# Fitting a nanobody to a ribonuclease P protein

Burying nonpolar surface generally favors association, while stripping water from a charge carries a cost. A nanobody against the ribonuclease P protein component from Flavobacteriales faces both effects at a site where aromatic rings lie among charged side chains.

Target sequence: MSYTYPKSERLKSKKDITSLFEKGKWQTCGNIRLIFTEAGASKIGVSVSKRYFKKATDRNRVKRLLRECYRLNKELFHQKFGATPHAMIFWVSAEMPKKYQLVEEDFIKLCKK

Starting nanobody: EVQLVESGGGLVQPGGSLTLSCAASGFIFGIKGTAWYRQAPGKKRELVAGIFGEDYLIYMDSVKGRFTISRDNAKNSVYLQMNSLRAEDTAVYYCAAAGLGERPFPYWGQGTLVTVSS

All structures and binding effects here are computed estimates that only experiments could confirm. Each round makes substitutions in the template, the best nanobody so far, and is judged against it.

## CDR1, CDR2 and the target's nonpolar surface

Problem 1. Binder Ile31 rests against target Arg33, and binder Tyr56 against target Ile17, Phe21 and Met88. What does Ile31Tyr/Tyr56Pro do?

Solution. The variant is predicted to bind far worse. No reliable complex emerges, and the two effects cannot be separated.

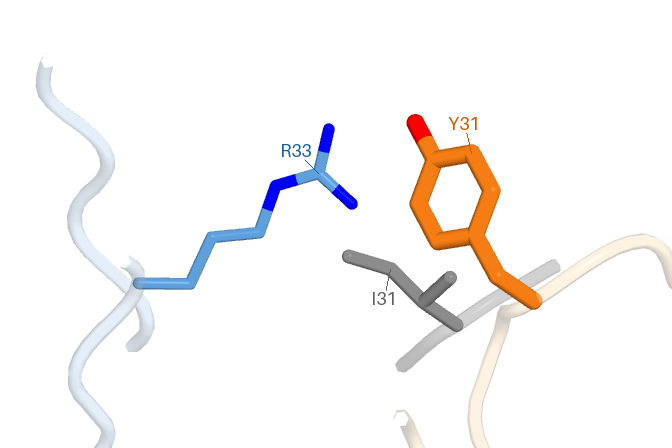
Ile31Tyr is overlaid on the template's pose near target Arg33, with the old side chain gray, the new one orange and the target blue. In every panel, a dashed line is a polar contact in that particular model; only those that persist from model to model count as bonds in the text.

Problem 2. Binder Arg103, in CDR3, has no lasting target contact. What if it changes along with the tyrosine, in Tyr56Pro/Arg103Gln?

Solution. Predicted binding is again far worse, with no dependable pose. Suspicion falls on the shared proline, which removes a ring and constrains the backbone.

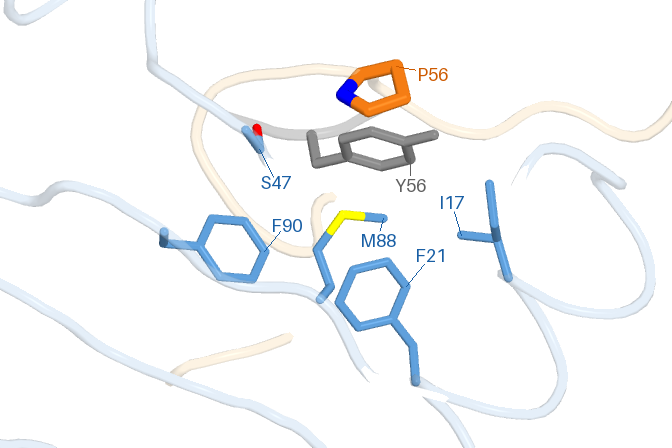
Tyr56Pro is overlaid on the template's pose beside target Ile17, Phe21 and Met88.

Problem 3. Binder Phe52 and Tyr56 both touch target Phe21. How does Phe52Tyr/Tyr56Arg fare?

Solution. This pair is expected to reduce affinity sharply. Its placement is uncertain, but an added hydroxyl and charge may suit this nonpolar patch poorly.

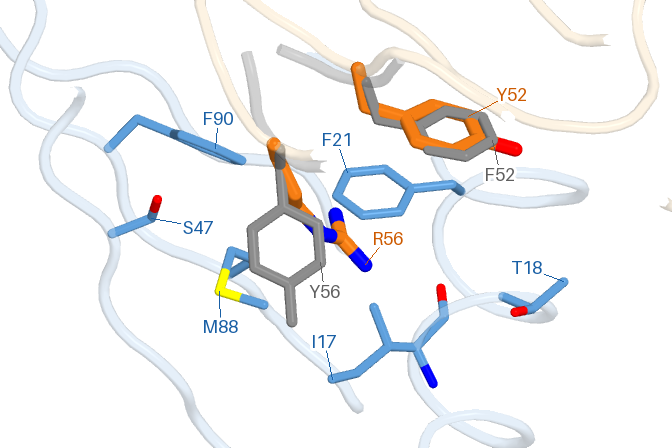
Phe52Tyr/Tyr56Arg is superimposed on the template's pose near target Ile17, Phe21 and Phe90.

Problem 4. Binder Ile58 contacts target Ile17, Thr18 and Phe21, overlapping the patch under binder Tyr56. What follows from Tyr56Leu/Ile58Val?

Solution. The design is predicted to bind far worse and has no settled pose. Both replacements are nonpolar but smaller, so they may leave the patch underfilled.

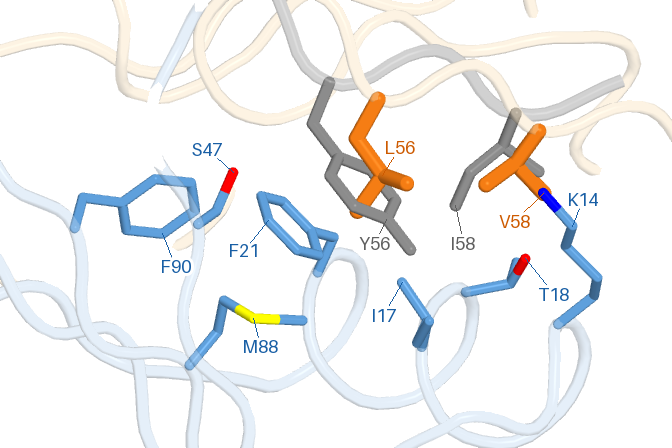
Tyr56Leu/Ile58Val appears with target Ile17, Thr18, Phe21 and Met88.

Problem 5. Binder Lys32 lies against target Trp26, while binder Arg103 has no steady partner. What does Lys32Leu/Arg103Asn change?

Solution. Removing these positive charges is expected to reduce affinity. Without a trustworthy pose, the cause stays open.

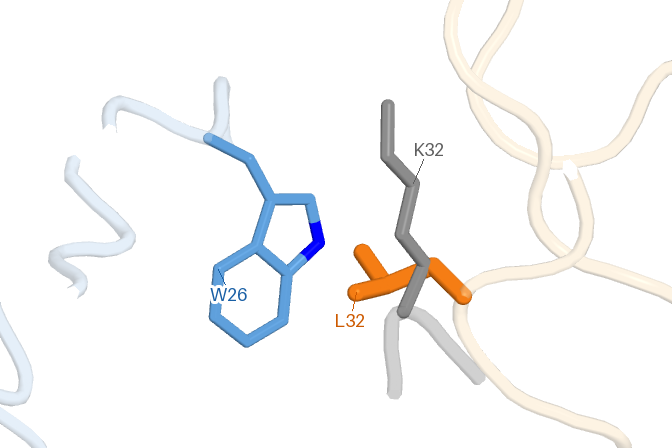
Lys32Leu is overlaid on the template's pose beside target Trp26.

Problem 6. What does Tyr56Arg do alone, replacing the ring that covers target Ile17, Phe21 and Met88?

Solution. It is predicted to bind far worse, with no reliable complex. This one substitution suffices, probably because a flexible, charged chain cannot reproduce the ring's broad packing.

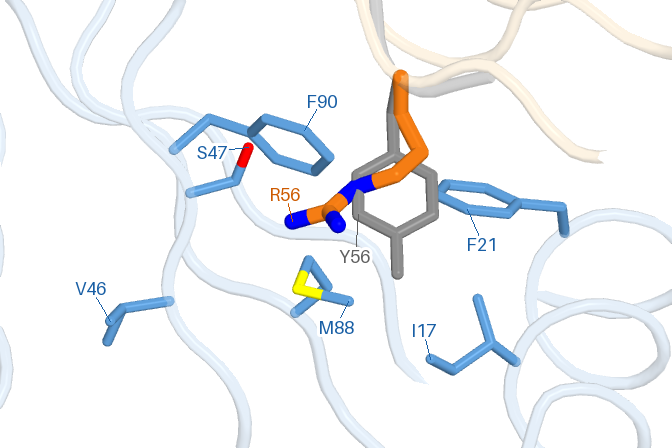
Tyr56Arg is superimposed on the template's pose among target Ile17, Phe21 and Met88.

Problem 7. Binder Glu54 forms salt bridges with target Arg33 and Arg51 and a hydrogen bond with target Tyr52. How does Glu54Leu/Tyr56Arg compare?

Solution. Expected affinity falls steeply, and the pose is unresolved. Tyr56Arg alone could account for that, so little is learned about position 54.

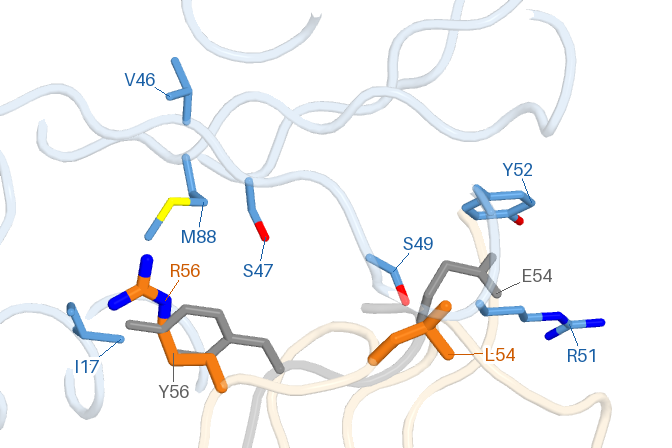
Glu54Leu/Tyr56Arg is shown with target Ile17, Arg51, Tyr52 and Met88.

Problem 8. Binder Lys32 touches target Trp26, and binder Ile58 meets the target helix at Ile17, Thr18 and Phe21. What about Lys32Met/Ile58Leu?

Solution. This variant is predicted to bind far better and becomes the template. Met32 reaches target Trp26 and Arg33, while Leu58 keeps target Thr18 and Phe21. Binder Phe52 and Leu100 also gain contact with target Trp26, though binder Ile31 leaves target Arg33. Better enclosure of the tryptophan may explain the gain, but neither substitution can be credited alone.

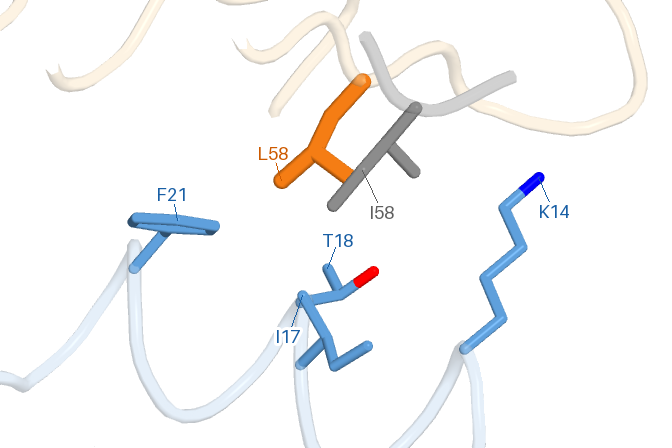
Ile58Leu appears beside target Lys14, Ile17, Thr18 and Phe21.

## The CDR2 turn and its flanks

Problem 9. Binder Gly53 only grazes target Trp26, Arg33 and Phe90, while binder Tyr56 still covers target Ile17, Phe21 and Met88. What does Gly53Arg/Tyr56Val do?

Solution. Predicted binding is far worse, with no convincing pose. That matches every earlier loss of Tyr56, leaving the arginine's role unknown.

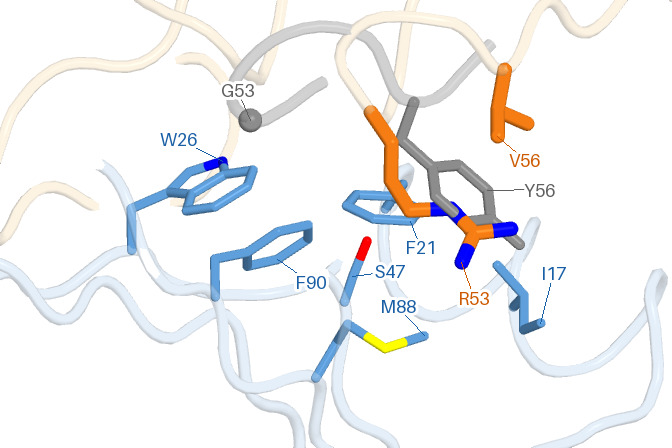
Gly53Arg/Tyr56Val is shown with target Phe21, Trp26, Met88 and Phe90.

Problem 10. In this template, binder Glu54 touches and hydrogen-bonds to target Tyr52, and binder Leu58 rests on target Thr18 and Phe21. How does Glu54Tyr/Leu58Arg fare?

Solution. The pair is expected to reduce affinity greatly. Tyr54 keeps target Tyr52 and adds Val92, and Arg58 hydrogen-bonds to target Thr18 and the Lys14 backbone. However, position 58 leaves target Phe21, and binder Tyr59 loses its backbone bond to target Lys14. The new polar bonds apparently do not repay these losses.

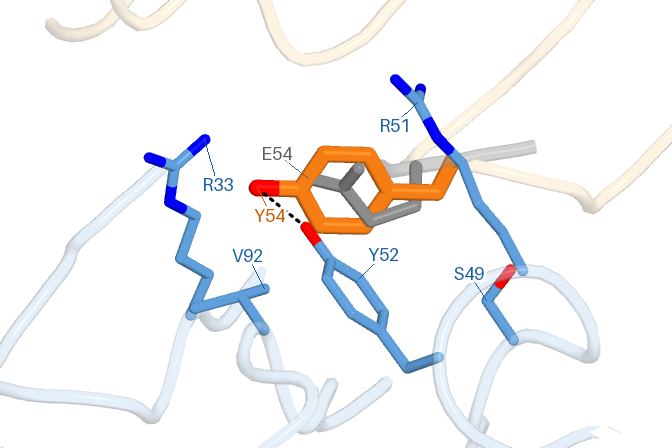
Glu54Tyr appears among target Arg33, Arg51, Tyr52 and Val92.

Problem 11. Binder Asp55 hydrogen-bonds to target Ser49, and binder Pro104 touches target Lys23. What follows from Asp55Ile/Pro104Gln?

Solution. The variant is predicted to bind far worse and cannot be placed reliably. Losing a carboxylate beside a basic target loop is one plausible cause.

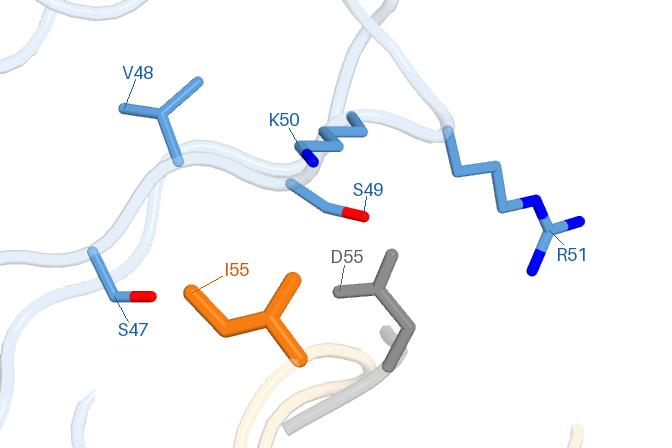
Asp55Ile is shown beside target Ser49, Lys50 and Arg51.

Problem 12. Binder Leu58 sits against target Thr18 and Phe21. What does a ring do here, in Leu58Phe?

Solution. It is expected to reduce affinity. Phe58 retains target Thr18 but loses Phe21, suggesting that a rigid ring fits this spot less well than leucine.

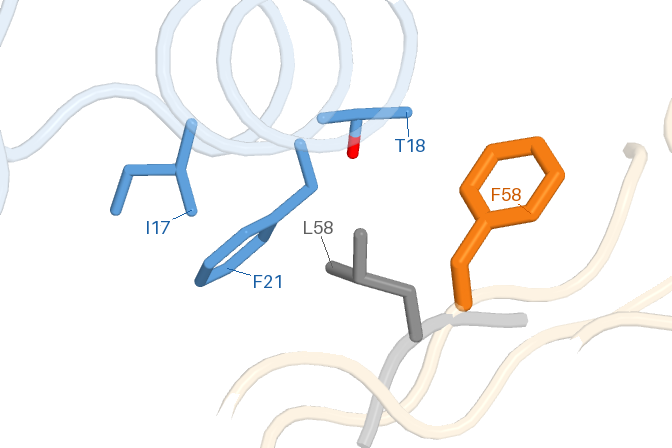
Leu58Phe appears with target Ile17, Thr18 and Phe21.

## CDR3 and CDR2 along the target's strands and loops

Problem 13. Binder Leu100 lies along target Trp26, Gln27 and Thr28. How does Leu100Phe compare?

Solution. It is predicted to bind far worse. Phe100 touches the same residues, but binder Phe52 leaves target Trp26, and hydrogen bonds from binder Tyr37 to target Glu22 and binder Glu54 to target Tyr52 disappear. The larger ring may shift the whole nanobody.

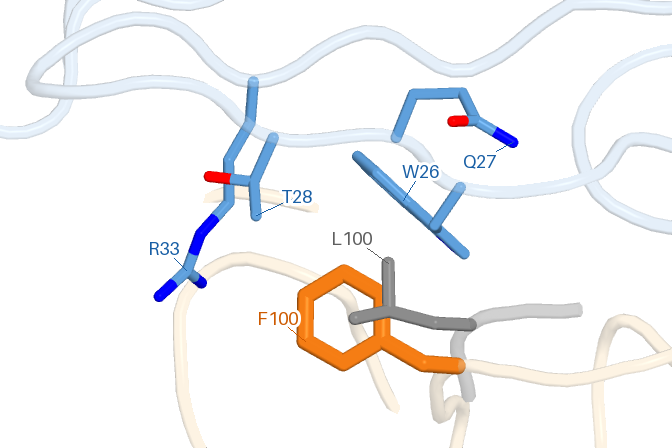
Leu100Phe is shown against target Trp26, Gln27 and Thr28.

Problem 14. Binder Glu54 and Asp55 hydrogen-bond to target Tyr52 and Ser49, respectively. What happens with Glu54Met/Asp55Leu?

Solution. A large loss of affinity is predicted. Met54 touches target Tyr52 and Val92, and Leu55 touches target Ser49 and Arg51, but both hydrogen bonds are gone. Nonpolar contact seems a poor exchange along this polar loop.

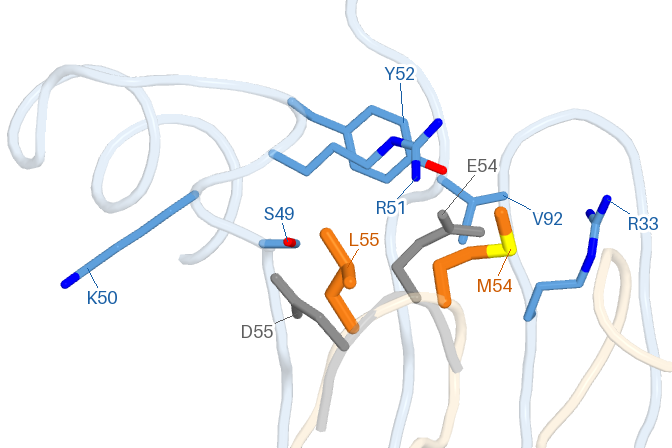
Glu54Met/Asp55Leu appears with target Ser49, Arg51, Tyr52 and Val92.

Problem 15. Binder Ala98 just brushes target Trp26, while binder Leu100 spans target Trp26 to Thr28. What does Ala98Val/Leu100His do?

Solution. The design is predicted to bind far worse. Val98 meets target Trp26, but His100 keeps only target Thr28, and binder Glu102 loses a salt bridge to target Lys25. CDR3 probably follows the strand less closely.

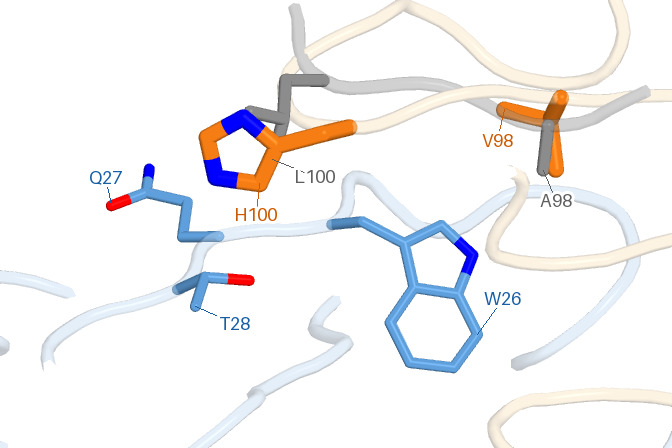
Ala98Val/Leu100His is shown beside target Trp26, Gln27 and Thr28.

Problem 16. Binder Glu54 leans on target Tyr52 and hydrogen-bonds to it. What is the effect of Glu54Ala?

Solution. The substitution is expected to enhance affinity and enters the template. Ala54 still touches target Tyr52, and the backbones of binder Ala54 and Gly53 now hydrogen-bond to target Ser49 and Arg33, respectively. Binder Asp55 gains a salt bridge to target Arg51. A small side chain may let the turn settle closer.

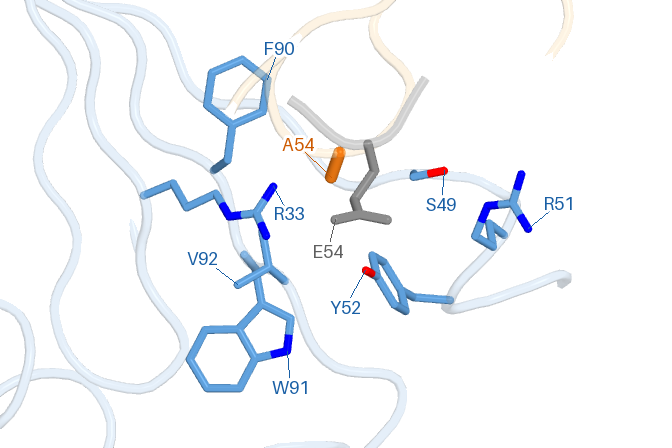
Glu54Ala appears among target Arg33, Ser49, Arg51 and Tyr52.

Problem 17. Binder Phe52 contacts target Phe21 and Trp26. How does Phe52Ile fare?

Solution. Predicted binding is far worse. Ile52 keeps both partners and adds target Phe90, yet the backbone bonds from binder Gly53 and Ala54 vanish. Branching near the backbone may displace the turn, and the aromatic ring itself may matter.

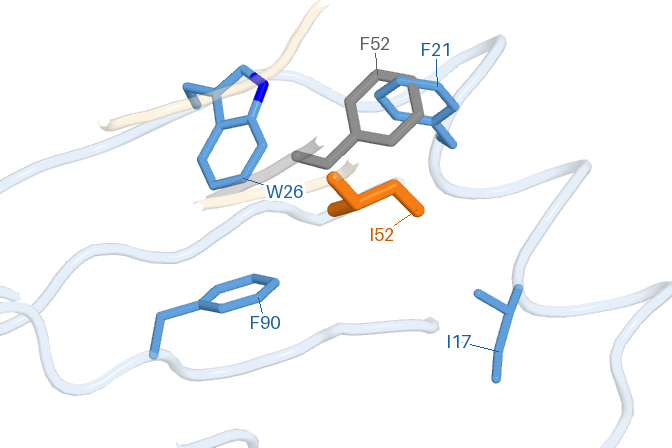
Phe52Ile is shown with target Phe21, Trp26 and Phe90.

Problem 18. Binder Phe52 meets target Phe21 and Trp26, while binder Asp55 engages target Ser49 and Arg51. What follows from Phe52Gln/Asp55Gly?

Solution. The pair is expected to reduce affinity severely, and no dependable pose emerges. Aromatic packing and a salt bridge are removed together, and either loss could contribute.

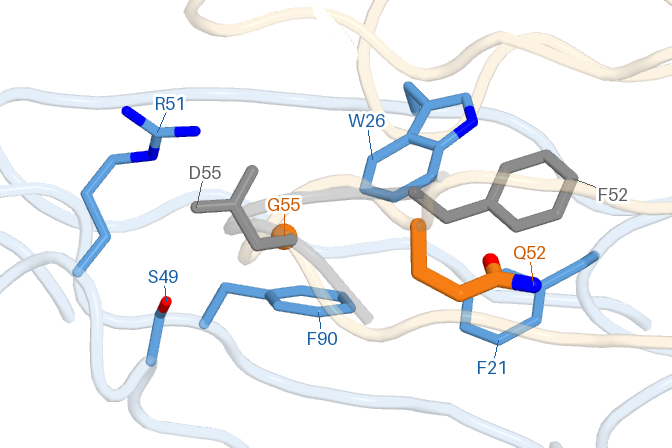
Phe52Gln/Asp55Gly is overlaid on the template's pose near target Phe21, Trp26, Ser49 and Arg51.

Problem 19. The backbone of binder Gly53 bonds to target Arg33, and binder Pro104 touches target Glu22 and Lys23. What does Gly53Val/Pro104Gly do?

Solution. The variant is predicted to bind better, and both substitutions are kept. Val53 nestles against target Trp26, Arg33 and Phe90. Binder Gly104 and Gly101 form backbone-to-backbone hydrogen bonds with target Gly24 and Trp26, respectively, although binder Asp55 loses its bond to target Ser49. Valine may fill a hollow while glycine frees CDR3 to pair with the target, but their shares are unknown.

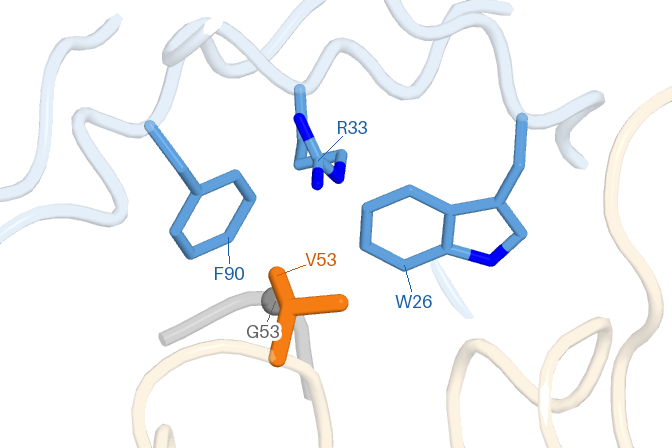
Gly53Val appears against target Trp26, Arg33 and Phe90.

## The whole interface

The best design of the series carries Lys32Met/Gly53Val/Glu54Ala/Ile58Leu/Pro104Gly and is predicted to bind far better than the starting nanobody.

Its sequence: EVQLVESGGGLVQPGGSLTLSCAASGFIFGIMGTAWYRQAPGKKRELVAGIFVADYLLYMDSVKGRFTISRDNAKNSVYLQMNSLRAEDTAVYYCAAAGLGERGFPYWGQGTLVTVSS

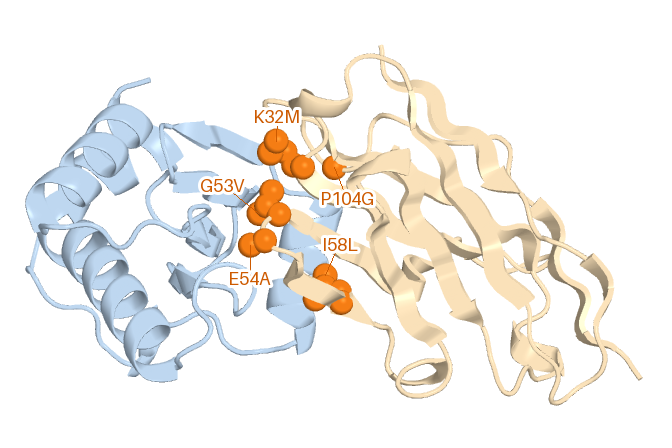
The final complex shows the target in pale blue and the binder in pale orange, with side chains that differ from the start as orange spheres.

The predictions favor closely fitted nonpolar cover over target Phe21 and Trp26. On the binder, that means aromatic Phe52 and Tyr56, and leucine rather than phenylalanine at 58 and 100. Met32, Val53 and a flexible Gly104 are also favored, though each is supported only as part of a pair.

Around this core, the predictions favor a small residue at binder position 54 and an acidic Asp55 facing target Arg51. Binder Tyr37 bonds to target Glu22, and binder Tyr59 and Asp61 to target Lys14, but these positions are untested. The models argue against replacing binder Tyr56, putting charge on the nonpolar patch, or adding contacts at the expense of the backbone hydrogen bonds and packing that seem to seat the loops.